The starting design is an antibody Fv, made of heavy (HC) and light (LC) variable domains, that lays its long CDR-H3 loop along a strand of its target, a bacterial polyphosphate kinase N-terminal domain-containing protein.

Target: MDTTSLSLDKIGKSTGSLMESPLINRELSWIEFNSRVLDEALDPSQPLLERLKFLAIFSTNLDEFFMVRVSGLREQLEANPMMLSPDGLTPVSQLKRISERLRQLTELQMRCLIRQVLPGLEEHGVHIIPYGKPQGKAERRAARIFQ

Starting design: VH: QVQLVQSGAEVKKPGSSVKVSCKASGGTISSLNISWVRQAPGQGLEWMGWIAPVLRDINYAQKFQGRVIITADESSNTAYMELNSLKSEDTAVYYCAKFQLILHLPTLDLEKDAFDIWGQGTMVTVSS VL: DIVLTQTPLSLPVSLGDQASISCRSSQSLLNSNGNNSLHWYLQKPGQSPKLLIYKASNRASGVPDRFSGSGSGTDFTLKISRVEAEDLGVYFCSQNDFYSPTTFGAGTKLELK

Modelled complex:
């Protein structure tokens, strides 16, 4: 599921981090680029279903990031643990920074989903059915789907 | 429980327009998904279109595209269906009906549920 | 558009009879979530339609258990185990697939012999 056509104009206009940016660290820059997809979901002026779609897009992009980029860093750690990225980071250092940043972002994602988006959809005529058998409140069901 | 109360019967001349109202009680119109369905005398049911405010979406049956306008007004808690350029074959009872939307996770598949609440109907007679 | 073909179009019965109405769809109504988007309505004379059965087999609130729906995919059946006077009227099947225009069968008139 490719969301670049939905978000690129908005994401591409962030210039505030360019001088402090890990401009040459591809993985950290990817995370900040995709945090703009999450920003669309955090915007309460967006329609609730669009906010949900942005939350799902962020999760899909993250899954692909782990499968491709993080996996590649783990292979590099095994093969050449002292090889530096252009910005001077080892594979271990990159993985640590990736983990720390993604913990922050996924917490924002989960809070938005559970506290704002799903309750709002139920209130506005959309019944939510999570994967599997019916269970308690929507917040518990949603937590399973997004972790 | 949600109830849908429609405006009264109307007699119209060919070429004119009609605007039928569907007022919600026991719920807010912005939280309801409304279909419009008509029934000519002695005939079956014919779907005209639906409005789903949560989706910011309105869908019209192809037969009525360009002649029908479906709206919802939050301040009056009322949905409307306007049919333009009336002909004698537009003589029918016009119903509004509510349906629930169902969202499946994680797929984001949308499903419409059955029409569980119907308005009482509005007879529109088009005659010269 | 999805075409729904109801048979019979008229069903004369005596009170206490079992009645069976068929609805055949031009394409499968079974969605990827395991639900059939096929519903049954009863319209009594002078009244608006009322929901009887949703998603092929689920009785709506307040509907007696003598009504049952069955079928999946393209073939669906509504059964009334013992017809009562209050059951007389026109029965419509309808499909409400999200990605298709809503359509209705032509109706089956349940009437006394």
């Amino acid at each position: 599921m490719d969301t670049t056509s939905l978000s690129l104009d908005k994401i591409g206009k962030s210039t505030g981090s360019l001088m402090e940016s890990p401009l040459i660290n591809r993985e950290l820059s990817w995370i900040e680029f995709n945090s703009r997809v999450l920003d669309e979901a955090l915007d309460p002026s967006q329609p609730l279903l669009e906010r949900l779609k942005f939350l799902a897009i962020f999760s899909t992009n993250l899954d692909e990031f782990f499968m491709v980029r993080v996996s590649g860093l783990r292979e590099q750690l095994e093969a050449n643990p002292m090889m530096l990225s252009p910005d001077g980071l080892t594979p271990v250092s990159q993985l640590k920074r990736i983990s720390e940043r993604l913990r922050q972002l996924t917490e924002l994602q989960m809070r938005c989903l559970i506290r704002q988006v799903l309750p709002g959809l139920e209130e506005h005529g959309v019944h939510i059915i999570p994967y599997g058998k019916p269970q308690g409140k929507a917040e518990r069901r949603a937590a399973r789907i997004f972790q | 429980q949600v109830q849908l109360v429609q405006s009264g019967a109307e007699v119209k001349k060919p070429g004119s327009s009609v605007k039928v109202s569907c007022k919600a009680s026991g719920g807010t119109i912005s939280s309801l998904n409304i279909s419009w369905v008509r029934q000519a005398p002695g005939q079956g049911l014919e779907w005209m279109g639906w409005i789903a405010p949560v989706l910011r979406d309105i869908n019209y049956a192809q037969k009525f595209q360009g002649r029908v306008i479906i709206t919802a007004d939050e301040s009056s808690n009322t949905a409307y269906m306007e049919l333009n350029s009336l002909k004698s074959e537009d003589t029918a009872v016009y119903y509004c009906a509510k349906f629930q939307l169902i969202l499946h996770l994680p797929t984001l598949d949308l499903e419409k549920d059955a029409f569980d609440i119907w308005g009482q109907g509005t007879m529109v007679t088009v005659s010269s | 558009d999805i075409v729904l073909t109801q048979t019979p179009l008229s069903l004369p019965v005596s009170l206490g009879d079992q009645a069976s109405i068929s609805c055949r769809s031009s394409q499968s109504l079974l969605n990827s979530n395991g639900n059939n988007s096929l519903h049954w309505y009863l319209q009594k004379p002078g009244q608006s339609p009322k929901l009887l059965i949703y998603k092929a087999s689920n009785r709506a609130s307040g509907v007696p258990d003598r009504f049952s729906g069955s079928g999946s995919g393209t073939d669906f059946t509504l059964k009334i185990s013992r017809v009562e006077a209050e059951d007389l009227g026109v029965y419509f099947c309808s499909q409400n697939d999200f990605y298709s225009p809503t359509t209705f069968g032509a109706g089956t008139k349940l009437e006394l012999k």

Numbering is sequential along each chain. All structures and outcomes here come from computation, and none from binding measurements.

HC L101, L103 and L105 form backbone hydrogen bonds along target G125 to Y131, much as neighbouring strands of a sheet do. HC L103 also packs against target L49, L52 and I128. From CDR-H1, HC S31 and N33 hydrogen-bond to the backbone of target E123 and G125, while in CDR-H2, HC V54 rests on target H124 and V126, and HC R56 on target P47. This is the first working design.

In round 1, what does HC I102V do?

Prediction: The two designs are level by the score. Valine, like isoleucine, is branched and suits a strand, and it still packs against target I129, so the extra carbon seems dispensable. The working design keeps isoleucine.

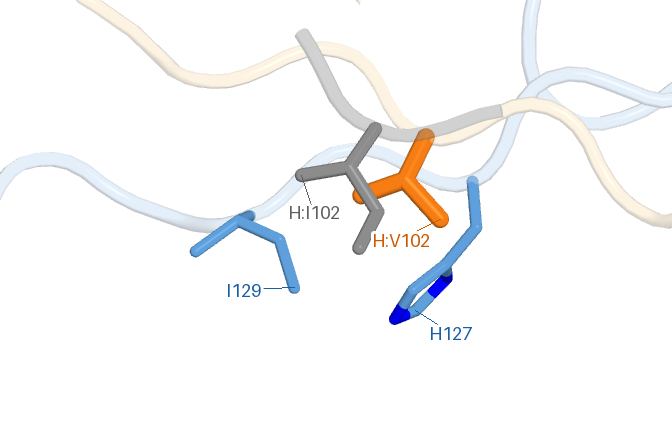
HC I102V beside target H127 and I129, with the old side chain gray, the new one orange and the target blue. These views use one predicted model apiece and draw its polar contacts as dashes; the description keeps to bonds found in a majority of the models.

Round 2 reverses a charge with HC R56E. What follows?

Prediction: The variant is predicted to bind more tightly and becomes the working design. Arginine packs against target P47, whereas glutamate only grazes P47 and E50. Nearby, HC P53 gains contact with target H124 and HC V54 with target L49, while HC S31 loses its hydrogen bond. Charge pairing offers no explanation, since target E50 is also acidic; CDR-H2 may simply sit better.

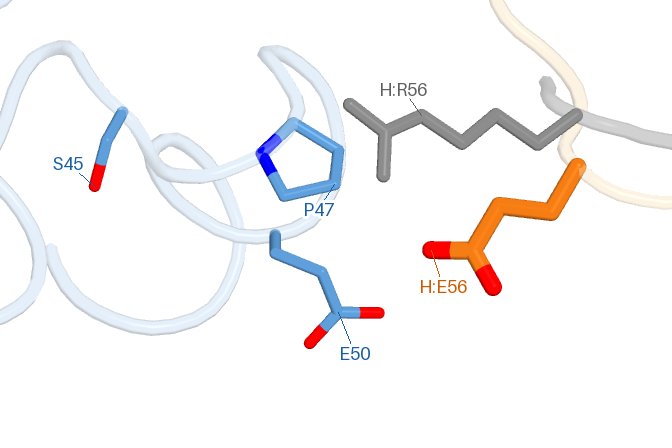
HC R56E with target S45, P47 and E50.

How do HC S31G, N33S, H104E and L105M fare together in round 3?

Prediction: They underperform badly in silico, and no reliable pose emerges. HC N33's hydrogen bond to target G125 is at stake, as is the packing of HC H104 on target I129 and of HC L105 on target I128 and I145. No single edit can be blamed.

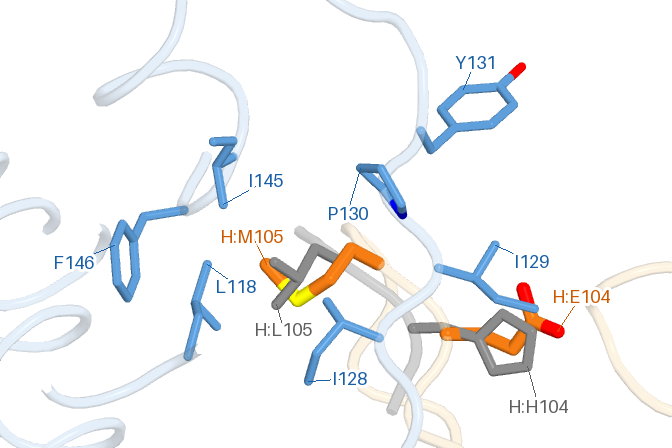
HC L105M and H104E, laid onto the earlier pose, with target I128, I129, Y131 and I145.

What comes of HC S31K in round 4?

Prediction: Predicted binding is about unchanged. Serine only skims target E123, H124 and G125, while the longer lysine packs against E123. Approaching that acid apparently is not enough, and the edit is not kept.

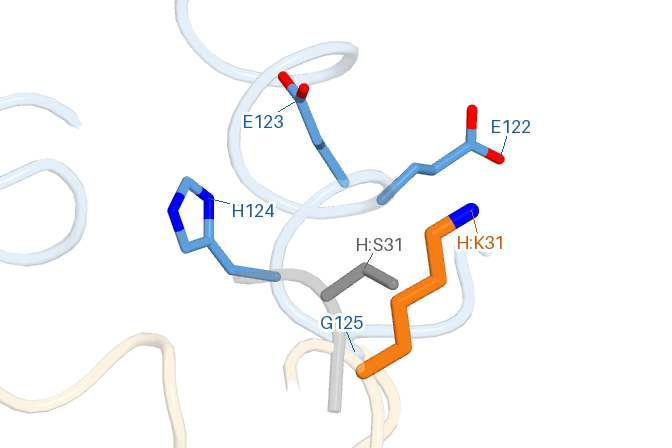
HC S31K with target E122, E123, H124 and G125.

Round 5 tries HC L103F. How does the ring compare with leucine?

Prediction: It is far inferior by the score, leaving the pose uncertain. Leucine packs against target L52 and I128 while its backbone bonds to target H127 and I129. A rigid, bulkier ring may not fit there without disturbing the strand pairing.

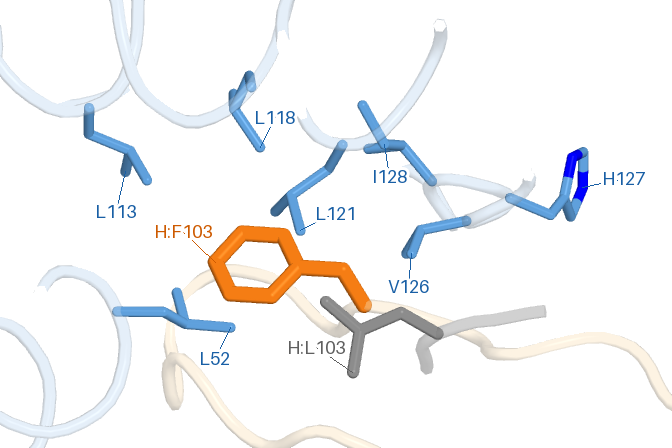
HC L103F among target L52, L118, L121, V126 and I128.

What happens in round 6, with HC S31H, L101F, I102N and L105V?

Prediction: The predicted effect is strongly negative, with no dependable pose. The replaced CDR-H3 residues pack against target V126, I129 and I128, respectively. Reshaping them and making one polar plausibly disrupts this hydrophobic contact, though the individual effects are unknown.

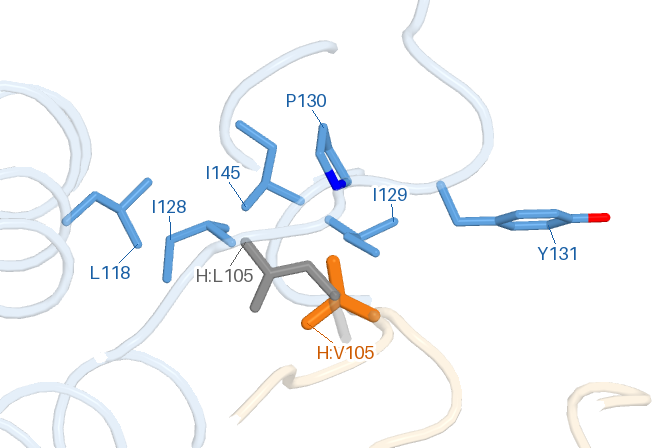
HC L105V, laid onto the earlier pose, with target L118, I128, Y131 and I145.

Round 7 combines HC L55V, L105Y, P106Q and L108S. What is the result?

Prediction: This design is predicted to bind worse. HC Y105 meets target L113 instead of I128 and I145, and loses the backbone bond to target Y131. HC Q106 trades target Y131 and I145 for P130. HC S108 gives up leucine's contact with target L52, and HC V55 no longer brushes target L49. The loss of hydrophobic packing is a likely cause.

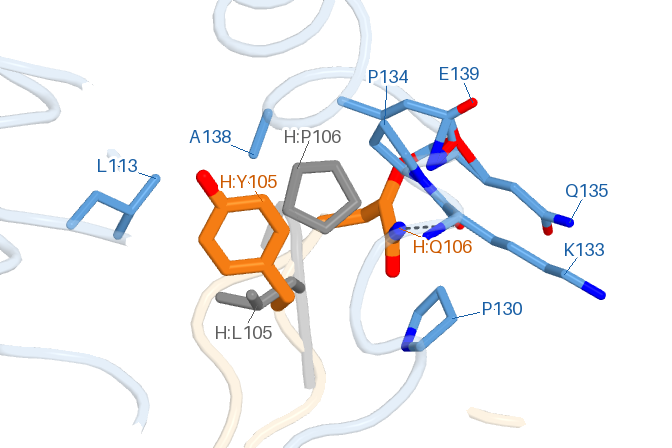
HC L105Y and P106Q with target L113, P130, K133 and P134.

In round 8, how does HC L105T do on its own?

Prediction: It underperforms in silico. Threonine keeps the backbone pairing, adds a hydrogen bond to the backbone of target I129 and touches target F146, but loses leucine's packing on target I128 and I145. This suggests that hydrophobic reach is worth more here than an added polar bond.

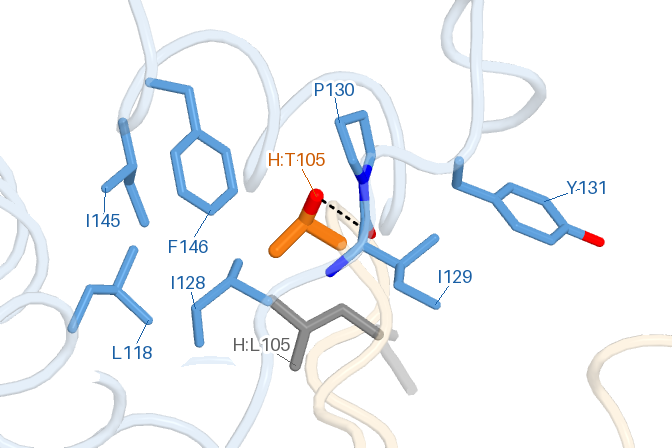
HC L105T with target I128, I129, Y131, I145 and F146.

What do HC D57L, Q100K and I102V, plus LC N33A, bring in round 9?

Prediction: The variant is predicted to bind much more weakly, and its placement is unresolved. HC D57 and LC N33 have no stable target contact, and HC I102V was neutral alone. Suspicion falls on replacing HC Q100, which bonds to target G125 and packs on H127, but that edit is not isolated.

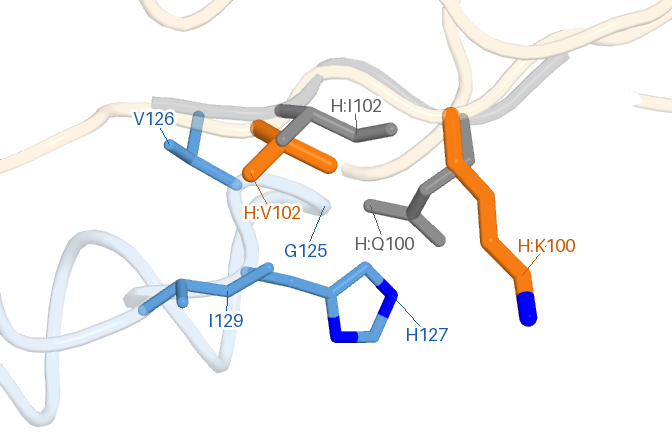
HC Q100K and I102V with target G125, V126, H127 and I129.

Round 10 shortens a side chain with HC E56A. What is the effect?

Prediction: The predicted effect is negative, so glutamate stays. Alanine loses the light touch on target P47 and E50, and the contacts of HC P53 with target H124 and HC V54 with target L49 disappear. Since glutamate beats both arginine and alanine, it may help position its neighbours.

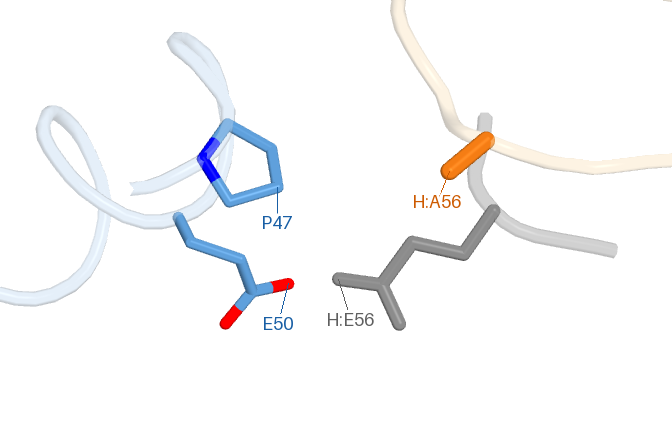
HC E56A with target P47 and E50.

Where do HC P53M, L101M, I102F and P106V leave things in round 11?

Prediction: The combination is inferior by the score. HC M101 preserves leucine's contacts, and HC F102 adds target H127 to I129. However, HC M53 leaves target H124, HC V106 exchanges target I145 for G132, and HC L105 loses its backbone bond to target Y131. The losses seem to outweigh the ring's wider contact.

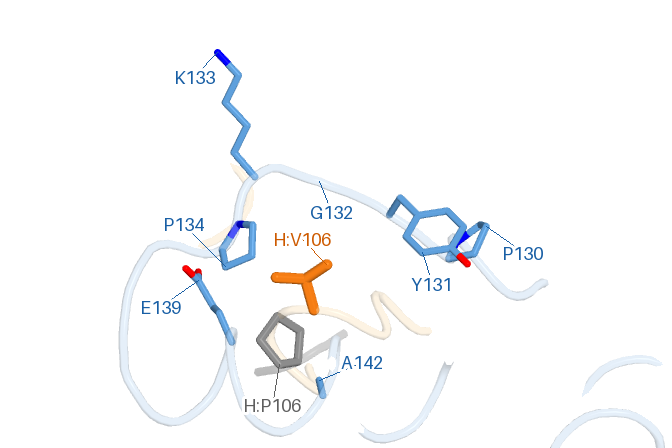
HC P106V with target P130, Y131, G132 and A142.

How does round 12 go, with HC S30K, L103Q, L105M and P106E?

Prediction: The design is predicted to bind far worse, without a trustworthy pose. HC S30 is peripheral, but the other edits replace residues that pack on target L52, I128, Y131 and I145. Polar glutamine and charged glutamate probably suit this oily surface poorly, though the edits cannot be separated.

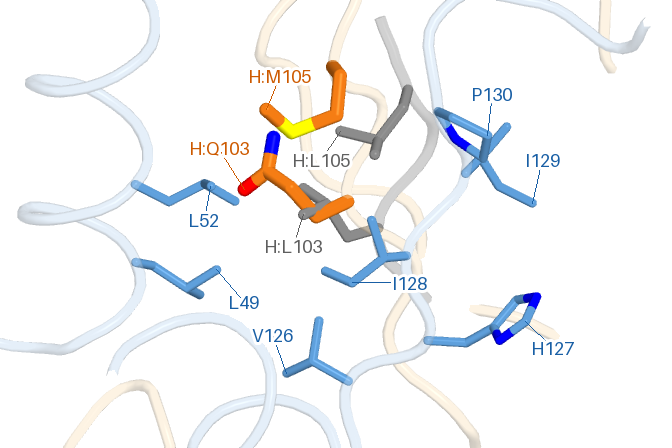
HC L105M and L103Q with target L49, L52, I128 and I129.

What about HC S31K, Q100D, H104W and P106S in round 13?

Prediction: The set outperforms the working design in silico and replaces it. HC K31 now forms a salt bridge with target E123 and packs on H124. HC D100 hydrogen-bonds to target H127, where glutamine bonded to the backbone of G125. HC W104 covers target Y131 as well as I129, and HC S106 keeps Y131 but loses I145. The new polar pairings may offset the lost hydrogen bonds from HC N33 to target G125 and HC L105 to target Y131. Because HC S31K was neutral alone, credit goes to the combination.

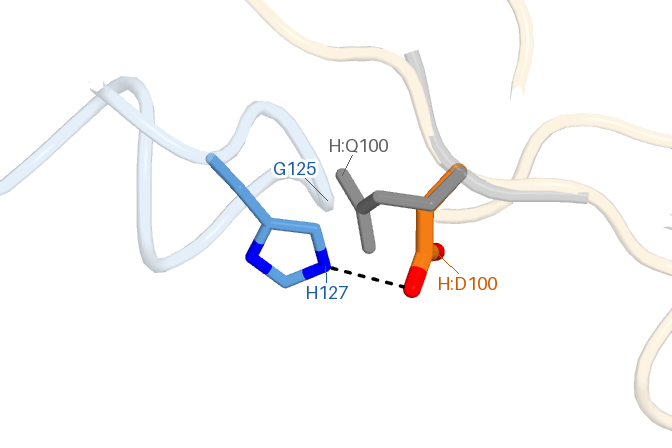
HC Q100D with target G125 and H127, the old binder laid onto the new pose.

Round 14 introduces HC K31R, L101G, L103F and D109P. How do they compare?

Prediction: They are far inferior by the score and yield no credible pose. Arginine keeps the charge facing target E123, and HC D109 has no lasting target contact. Likelier causes are HC L103F, already costly alone, and glycine, which removes the side chain resting on target V126 and may loosen the strand.

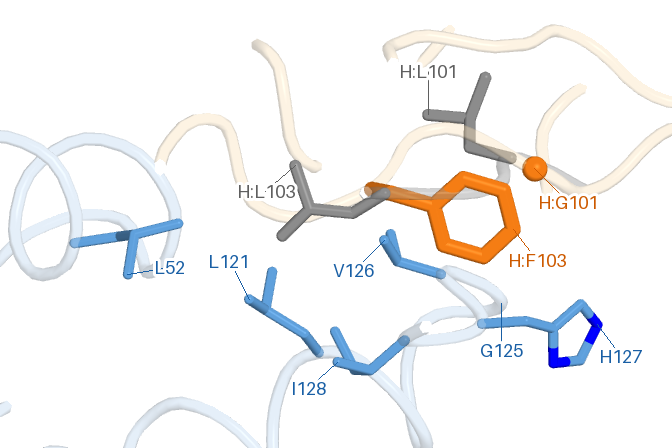
HC L103F and L101G, laid onto the earlier pose, with target L52, V126, H127 and I128.

In round 15, what does LC T102I, in CDR-L3, change?

Prediction: The variant is predicted to bind better and becomes the working design. Neither threonine nor isoleucine holds a contact with the target. The pose shifts and HC W104 leaves target Y131, but the contacts do not explain the gain.

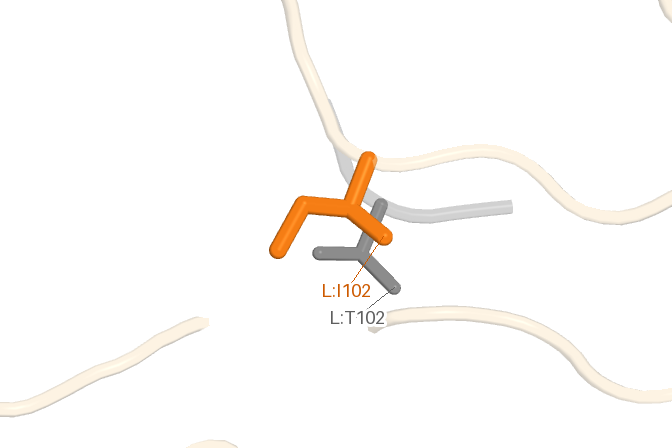
LC T102I, with no target residue close enough to be drawn.

What results from HC K31N, W104H and S106P, with LC N33A, in round 16?

Prediction: The predicted effect is sharply negative, and the pose cannot be trusted. Asparagine cannot form lysine's salt bridge with target E123, histidine offers target I129 less surface than tryptophan, and proline stiffens the loop beside target Y131. LC N33 makes no stable target contact. The latter two HC edits restore starting residues, so context probably matters.

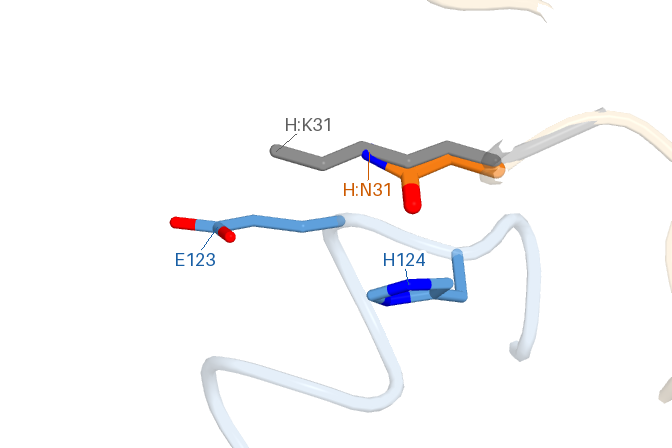
HC K31N, laid onto the earlier pose, with target E123 and H124.

The best design overall comes from round 15 and carries HC S31K, R56E, Q100D, H104W and P106S, with LC T102I. It is predicted to bind far better than the start, with moderate confidence in the modelled interface.

Final design: VH: QVQLVQSGAEVKKPGSSVKVSCKASGGTISKLNISWVRQAPGQGLEWMGWIAPVLEDINYAQKFQGRVIITADESSNTAYMELNSLKSEDTAVYYCAKFDLILWLSTLDLEKDAFDIWGQGTMVTVSS VL: DIVLTQTPLSLPVSLGDQASISCRSSQSLLNSNGNNSLHWYLQKPGQSPKLLIYKASNRASGVPDRFSGSGSGTDFTLKISRVEAEDLGVYFCSQNDFYSPITFGAGTKLELK

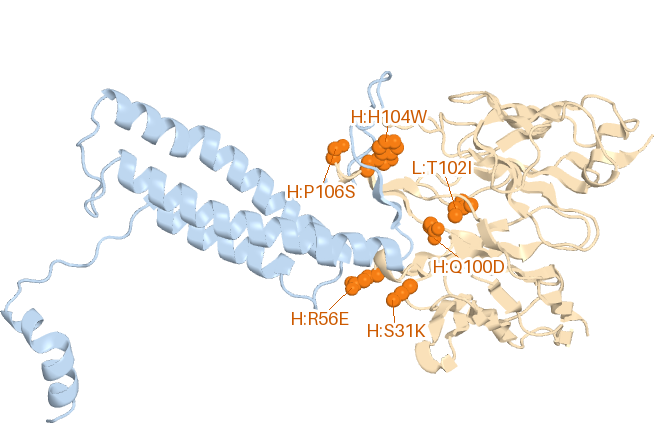
The final complex, target pale blue and binder pale orange, with side chains that differ from the start as orange spheres.

For this target, the predictions favor a CDR-H3 that pairs its backbone with target G125, H127 and I129 and carries leucines at HC 101, 103 and 105 to cover target V126, L52, I128 and L118. Hydrophobic support comes from isoleucine or valine at HC 102 on target I129, HC V54 on target L49, H124 and V126, and HC L108 on target L52 and F146.

Around that core, they favor glutamate at HC 56 and, as a set, lysine at HC 31 facing target E123, aspartate at HC 100 facing target H127, tryptophan at HC 104 over target I129 and serine at HC 106. Isoleucine at LC 102 appears to help indirectly. They disfavor phenylalanine at HC 103, threonine at HC 105, arginine or alanine at HC 56, and replacing several of the CDR-H3 leucines at once.